Tuning a nanobody against a core-binding domain

A histidine on a helix is the only aromatic residue in this binding site, which is otherwise made of asparagines, other polar residues and a small hydrophobic patch. The target is a core-binding (CB) domain-containing protein from Hyphomicrobiales, and the binder is a nanobody. All structures and shifts in binding here come from computation, not experiment.

Target sequence: MQTDFDTLTNFVGQQLIRGKLTPNTANSYHSSLNRVFECATDAEKANVFNIDLHALFARFRQANTDLGDSTAASYEGRVRAAIKSFAGFIAAEGKISGTPATMGTLSIPIRAGLVKIDGLPSDLTAAEANRIATMIAAMAT

Starting nanobody: QLQLVESGGGLVQAGGSMRLSCAASRNIDKLLMGWHRQAPGKQRELVAKIFKNFPSYADSVKGRFTISRDNTKNTVYLQMNSLKVEDTAVYYCAAEDDDDEPNYWGQGTQVTVSS

Modelled complex:
């Protein structure tokens, strides 16, 4: 699956047709994505997971000084939510696409790269997920 | 408000084709548009829906029916191919601007498929 802006936009529409979003929410996400990404570079549009969102949002606010703080924050929040939801969908797609019986690889985009976790079962339980998350959290210094 | 008017229904032989149209009284770009049908003695069921350029279909019509829209004409279409007797029903155009269920309905158009 591509990670560009057009694919993110199509993902939002697909989520509505899947019954995961309402028309109001999908239209709000599309409006916010389109408006904020008017301020995005071609490189940022080519990979939405490789964006410094702080920098993008700073450009957005500078280009839209007529917006109140609350309105600008709402646009930014919806962009963050859409990208987070897209990242979660891509991660789930990686689990389903894993090739050993019930085993797969999760690829999590962070910063400028991917963190890969191999050997995840496609039917991962909440208890298993918590154990993995606890071990990852223990790695933080 | 929104008014929806269906047209294009009628009598067709099994294996035939028919196109239904739904004209809306205002812009439909941000609406979830759909076709439902109700056969005699049965509950109304979803046939197809479309949001912008994203269609979805009931399993019973996949590969045979195509939903499309023309936003410049505020019109939604249902192209029905390979029609079967079990497709006989009143077909309703519907629109949804809120959660979970259609809140605007057309008057319906009869489709009768004869063997």
């Amino acid at each position: 699956m591509q990670t560009d802006f057009d694919t993110l936009t199509n993902f939002v529409g697909q989520q509505l047709i899947r019954g995961k979003l309402t028309p109001n929410t999908a239209n709000s996400y599309h409006s916010s994505l389109n408006r904020v990404f008017e301020c995005a570079t071609d490189a940022e549009k080519a990979n939405v997971f490789n964006i410094d969102l702080h920098a993008l949002f700073a450009r957005f606010r500078q280009a839209n000084t007529d917006l109140g703080d609350s309105t600008a924050a709402s646009y930014e929040g919806r962009v963050r939510a859409a990208i987070k939801s897209f990242a979660g969908f891509i991660a789930a797609e990686g689990k389903i696409s894993g090739t050993p019986a019930t085993m797969g690889t999760l690829s999590i985009p962070i910063r400028a790269g991917l963190v890969k976790i191999d050997g995840l079962p496609s039917d991962l339980t909440a208890a298993e997920a918590n154990r993995i998350a606890t071990m990852i959290a223990a790695m933080a210094t | 408000q929104l008014q929806l008017v269906e047209s294009g229904g009628g009598l067709v032989q099994a294996g035939g084709s028919m196109r239904l149209s739904c004209a809306a009284s205002r812009n439909i770009d941000k609406l979830l548009m759909g076709w439902h049908r109700q056969a005699p003695g049965k509950q109304r069921e979803l046939v197809a829906k479309i949001f912008k350029n994203f269609p979805s279909y009931a399993d019973s019509v996949k590969g045979r029916f195509t939903i499309s829209r023309d936003n410049t004409k505020n019109t939604v279409y249902l192209q029905m191919n390979s029609l079967k007797v079990e497709d006989t029903a009143v077909y309703y155009c519907a629109a949804e601007d809120d959660d979970d269920e259609p809140n605007y309905w057309g008057q319906g158009t009869q489709v009768t498929v004869s063997s």

Numbering runs sequentially along each chain, not by an antibody scheme. In the nanobody's CDR2 loop, Phe51 and Phe54 lie against the target's helices, Lys52 hydrogen-bonds to target Asn27 and His30, and Lys49 and Ser56 meet target Ile17. From CDR1, Lys30 reaches target Asn27 and Leu32 touches target Leu16. Each mutant is compared with the working design, the best sequence so far.

1. K52H, in CDR2, is predicted to be severely damaging. The lysine hydrogen-bonds to target Asn27 and His30 and lies along the His30 ring, whereas the mutant has no reliable docked position. Histidine is shorter and usually neutral, so it may be unable to reach the same partners.

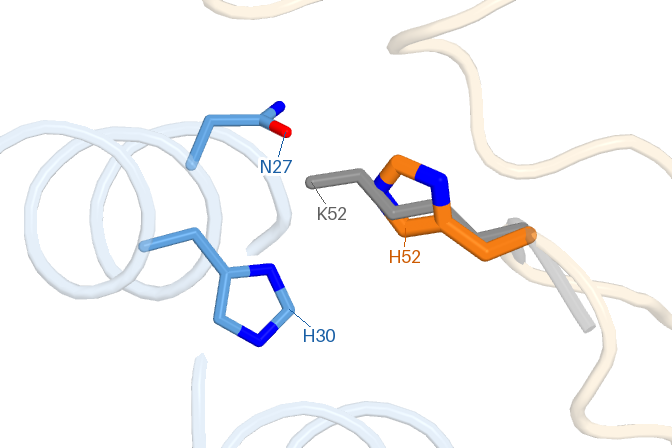
K52H is overlaid on the earlier pose, with the old side chain gray, the new one orange, and target Asn27 and His30 blue. Dashes in these pictures mark polar contacts in a single prediction; the text goes by what most predictions agree on, which may be fewer bonds.

2. F54W+D98N is predicted to be tolerated, leaving binding about the same. In CDR2, tryptophan keeps the phenylalanine's contacts with target Asn10, Gly13, Gln14 and Ile17, adds a hydrogen bond to Asn10 and reaches His30. Binder Glu96 gains contact with target Pro23, but Lys52 stops resting on His30, so gains and losses may cancel. CDR3 residue 98 stays peripheral, and neither change is kept.

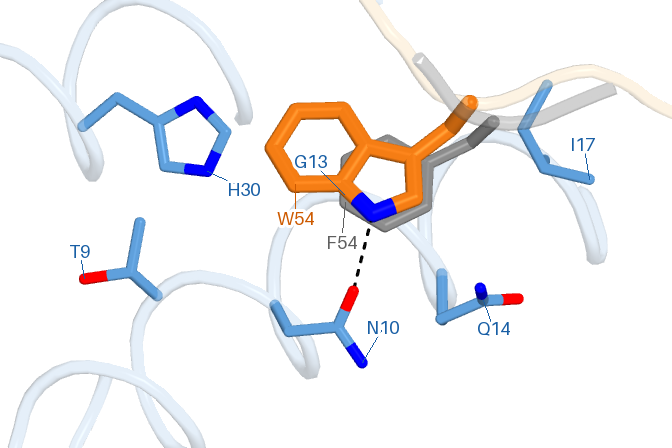
F54W is shown with target Asn10, Gly13, Gln14, Ile17 and His30.

3. For K30D+F54L, the predicted effect is negative. Binder Lys30 lies against target Asn27, and Phe54 covers the helix around target Gly13. Shorter side chains may cover both spots less well, but the mutant's placement is uncertain and neither change can be singled out.

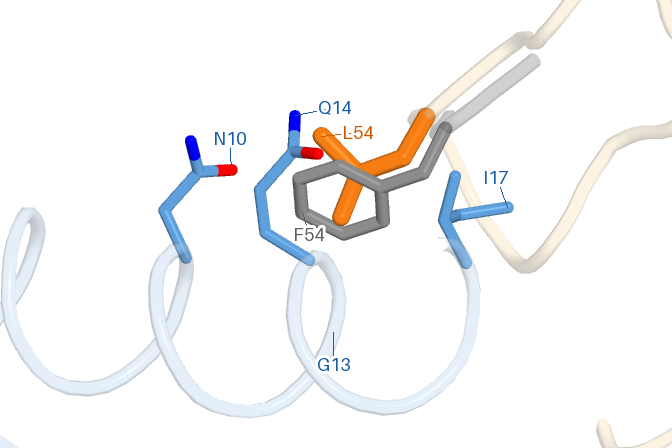
F54L appears beside target Asn10, Gly13, Gln14 and Ile17.

4. K30L+I50F+F54Q is expected to be a much weaker binder. It shortens the side chain beside target Asn27, enlarges a CDR2 residue that only grazes target Ile17, and trades the ring at 54 for a flexible amide. Losing that ring is a plausible cost, though no dependable complex emerges to show it.

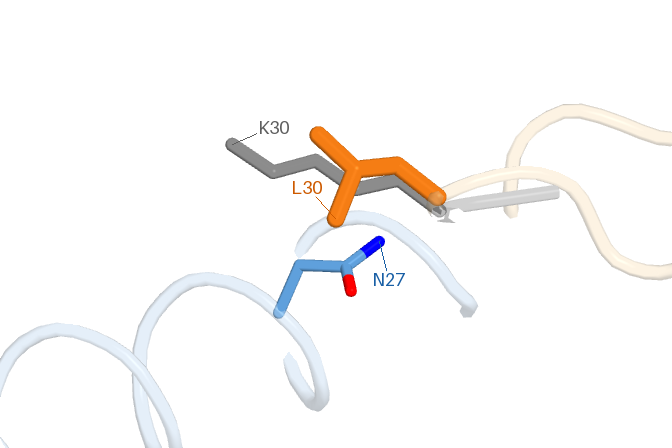
K30L is superimposed on the earlier pose near target Asn27.

5. L32G is predicted to diminish binding sharply. The CDR1 leucine makes a hydrophobic contact with target Leu16, and without it the nanobody finds no clear binding position. Glycine probably leaves a gap and may also loosen the loop.

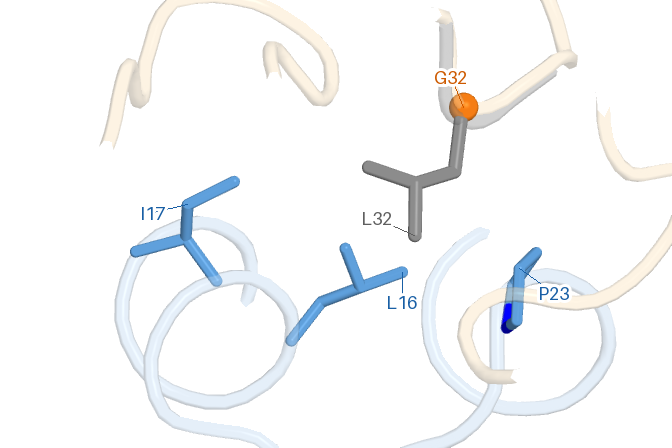
L32G is laid over the earlier pose with target Leu16, Ile17 and Pro23.

6. K49L+D97G has a strongly negative predicted effect. Binder Lys49 leans on target Ile17, while Asp97 in CDR3 skims target Asn24. Leucine might seem a good partner for isoleucine, but it lacks lysine's reach and charged tip. With no trustworthy structure, the flexible glycine is equally suspect.

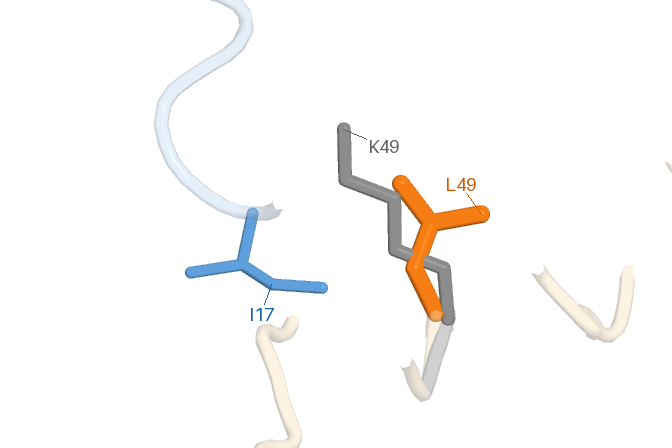
K49L is placed on the earlier pose beside target Ile17.

7. I50F+F54L+S56V is predicted to be highly damaging. All three CDR2 positions border target Ile17, yet these hydrophobic replacements yield no settled complex. Both mutants carrying Leu54 fare poorly, which suggests that a flat ring suits this helix better, although neither isolates the change.

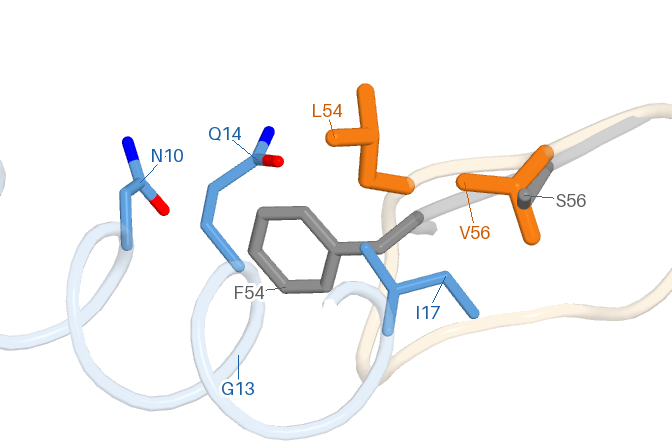
F54L+S56V is overlaid on the earlier pose with target Asn10, Gly13, Gln14 and Ile17.

8. With F54R+D98Q, predicted binding falls steeply. Arginine brings a charge to where phenylalanine covers target Gly13 and Ile17, and glutamine removes one near target Pro23 and Asn24. Either could be responsible, since the mutant cannot be placed reliably.

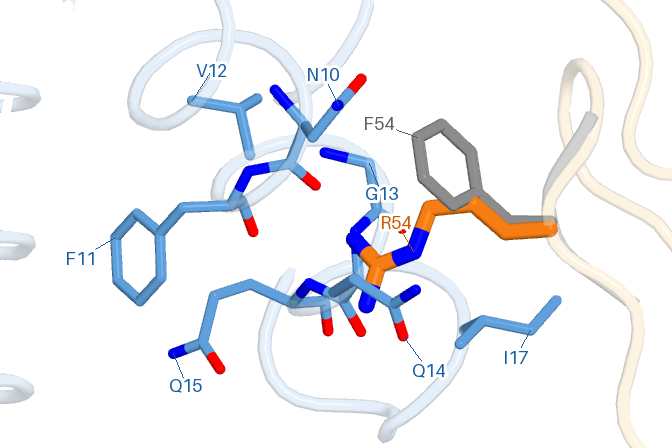
F54R is set on the earlier pose along the target helix, including Asn10, Gly13, Gln14 and Ile17.

9. L32K+I50L is expected to bind far more weakly, so the starting sequence remains the working design. No clear arrangement emerges. The swap at 50 is conservative and peripheral, making a charged lysine beside hydrophobic target Leu16 the likelier problem.

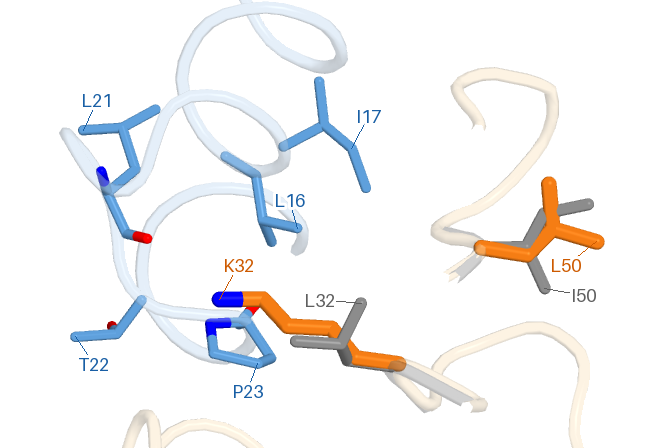
L32K+I50L is superimposed on the earlier pose near target Leu16, Ile17 and Pro23.

10. K30G+F54Y+P55I is predicted to be advantageous and becomes the working design. Gly30 gives up packing against target Asn27 but keeps the backbone hydrogen bond. Tyr54 still covers target Asn10, Gly13 and Gln14, and touches His30 in place of Ile17. Ile55, like the proline, only brushes Ile17. Binder Phe51, Lys52 and Ser56 each lose some packing, so the contacts do not readily explain the gain. Replacing proline may let CDR2 settle differently.

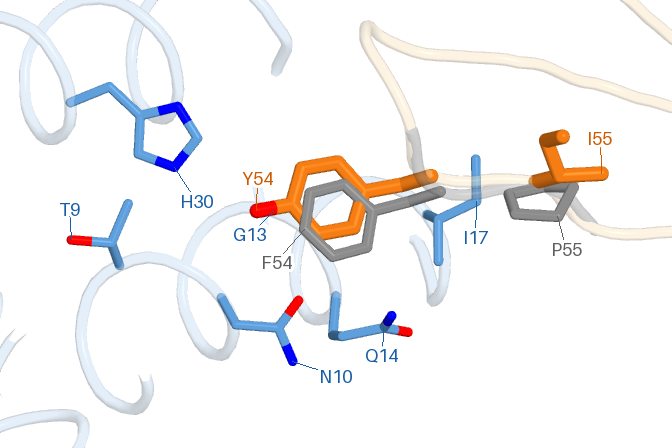
F54Y+P55I is shown with target Asn10, Gly13, Gln14, Ile17 and His30.

11. S56I is predicted to diminish binding. Isoleucine rests against target Ile17, which the serine now hardly reaches. However, binder Lys49 loses a hydrogen bond to the Ile17 backbone, and Asp98 loses one to target Asn24. The extra bulk may nudge the nanobody away from those polar partners.

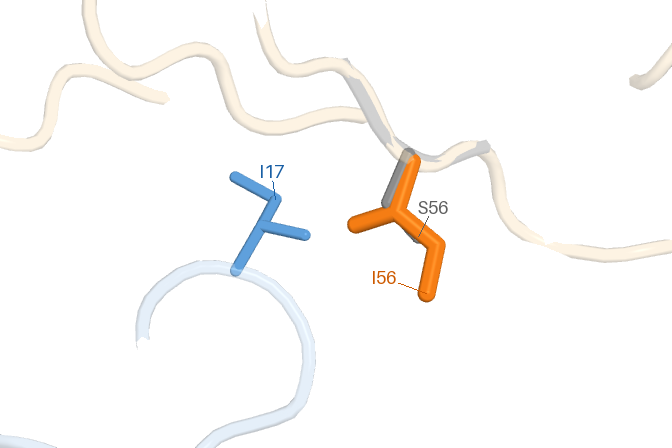
S56I appears next to target Ile17.

12. The predicted effect of D98L is strongly negative. In the working design, this CDR3 aspartate hydrogen-bonds to target Thr22 and Asn24. A leucine side chain cannot make such bonds, which may be why the mutant has no well-defined position on the target.

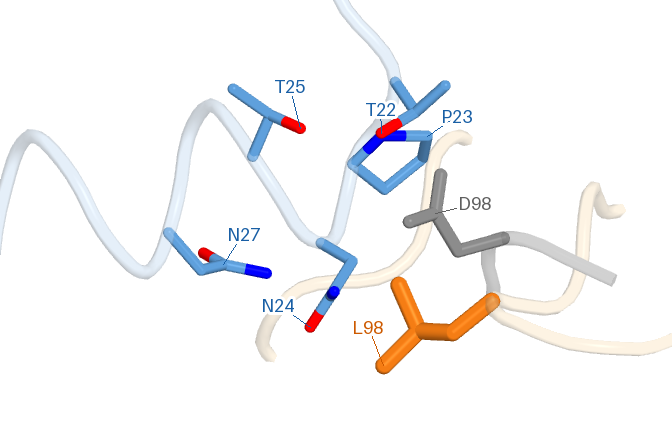
D98L is shown near target Thr22, Pro23, Asn24 and Asn27.

13. F51W is predicted to boost binding and is carried forward. Tryptophan retains the phenylalanine's contacts with target Leu16, Ala26 and Asn27 and extends to Gly13 and His30. The small glycine and alanine probably leave room for a larger ring to bridge the helices, outweighing the loss of binder Lys52's hydrogen bond to Asn27.

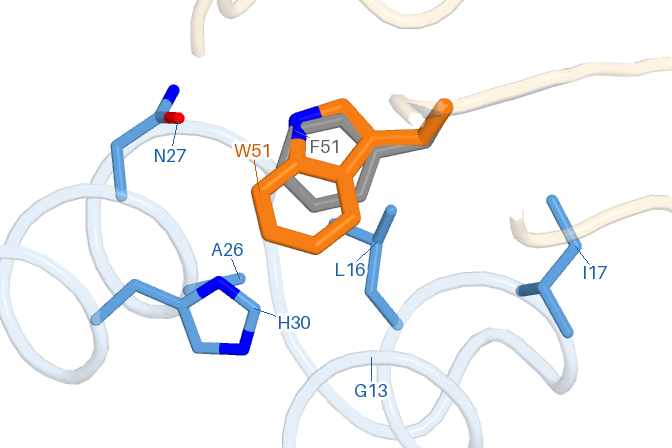
F51W is shown with the old binder laid onto the new pose, among target Gly13, Leu16, Ala26, Asn27 and His30.

14. N53Y+I55V+D99V is expected to be a weaker binder. In CDR2, Tyr53 gains only a glancing contact with target Asn10, and Val55 stays at the margin of Ile17. In CDR3, Val99 loses the aspartate's faint touch on target Pro23. These small differences leave the decline unexplained.

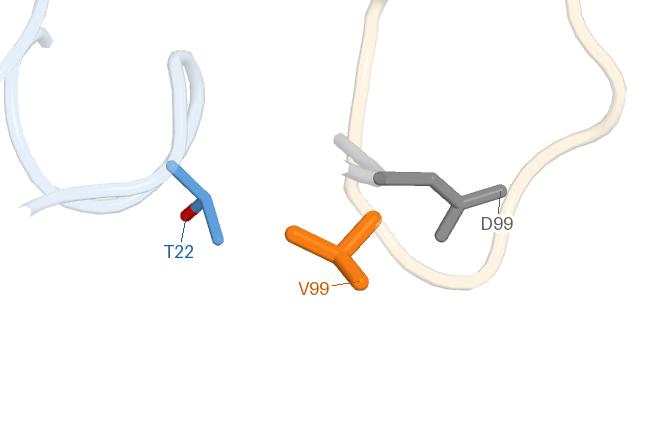
D99V is drawn with target Thr22.

15. I55K+D97S is predicted to be damaging. Both positions remain at the fringe, 55 by target Ile17 and 97 by Pro23 and Asn24. The difference appears at target His30, where binder Lys52 trades its hydrogen bond for simple packing and Tyr54 loses contact. This suggests an indirect disturbance of CDR2.

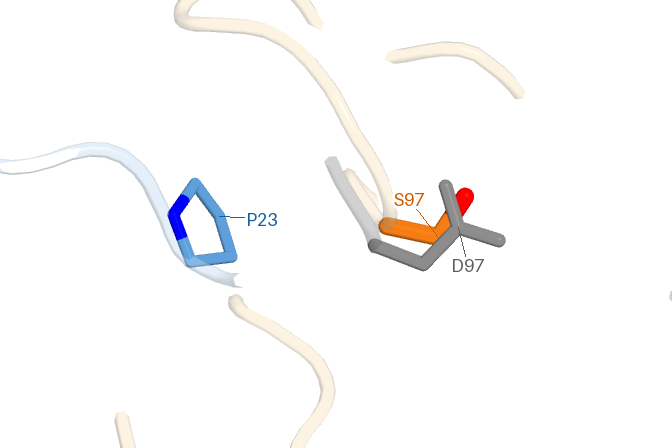
D97S appears beside target Pro23.

16. For G30K+D97T, the predicted effect is positive, and both changes enter the working design. The restored lysine again lies against target Asn27 while keeping the backbone hydrogen bond. Thr97, like the aspartate, only skims target Pro23 and Asn24. The recovered packing is a plausible cause, but the threonine may also contribute.

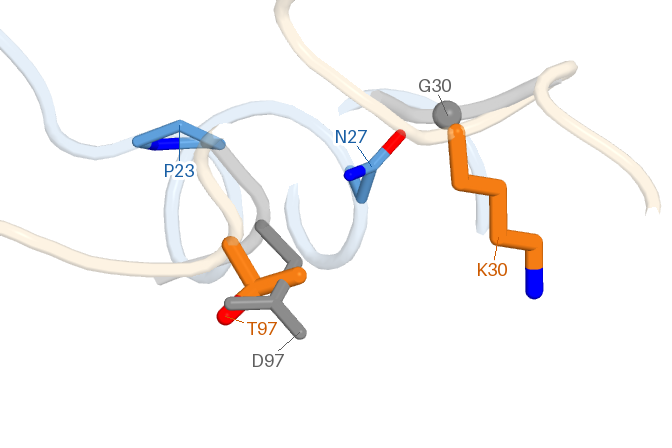
G30K+D97T is shown with target Pro23 and Asn27.

17. K52H+S56D+T97H is predicted to diminish binding greatly. His52 loses the lysine's hydrogen bond to target His30, and binder Tyr54 also leaves that ring, though it gains a hydrogen bond to target Asn10. Asp56 puts a charge near target Ile17, and His97 makes no lasting contact. Given its effect alone in the first mutant, K52H probably accounts for part of the loss.

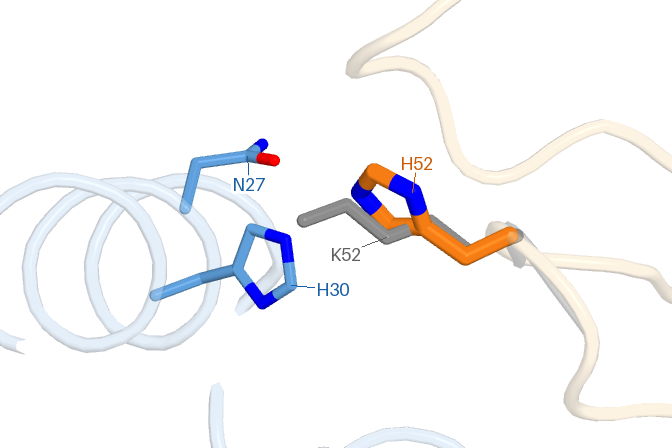
K52H is drawn beside target Asn27 and His30.

The best design overall is mutant 16, which carries F51W+F54Y+P55I+D97T relative to the start. It is predicted to be a much stronger binder than the starting nanobody, with a well-defined interface.

Final nanobody: QLQLVESGGGLVQAGGSMRLSCAASRNIDKLLMGWHRQAPGKQRELVAKIWKNYISYADSVKGRFTISRDNTKNTVYLQMNSLKVEDTAVYYCAAETDDDEPNYWGQGTQVTVSS

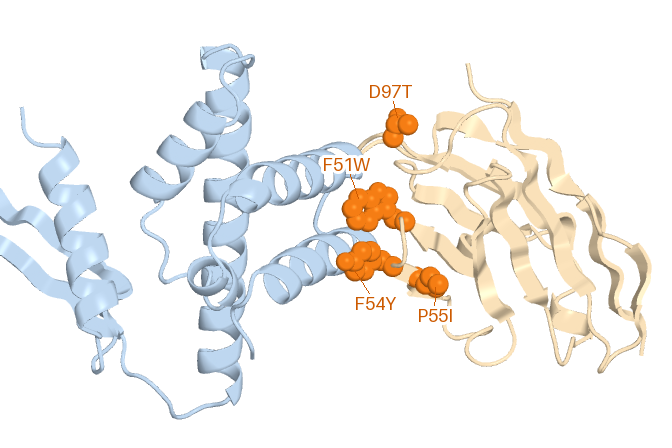
The final complex shows the target in pale blue and the nanobody in pale orange, with side chains that differ from the start as orange spheres.

Against this target, the predictions favor an aromatic CDR2 core flanked by lysines. Tryptophan at binder position 51 spans target Gly13, Leu16, Ala26 and His30, and in the final model also hydrogen-bonds to Asn27. Position 54 appears to want a ring over the helix from target Asn10 to Ile17. Binder Lys52 hydrogen-bonds to target His30, Lys49 to the Ile17 backbone, and Lys30, through its own backbone, to Asn27. Binder Leu32 supplies hydrophobic contact, finally with target Pro23. Aspartate at 98 is favored over leucine, although its hydrogen bonds are not a steady feature of every model.

The predictions argue against histidine at 52 and glycine at 32. Less directly, because other changes come along, they also disfavor a charge at 32 and non-aromatic residues at 54. Extra hydrophobic bulk at the rim, as at position 56, is best avoided when it comes at the expense of existing hydrogen bonds.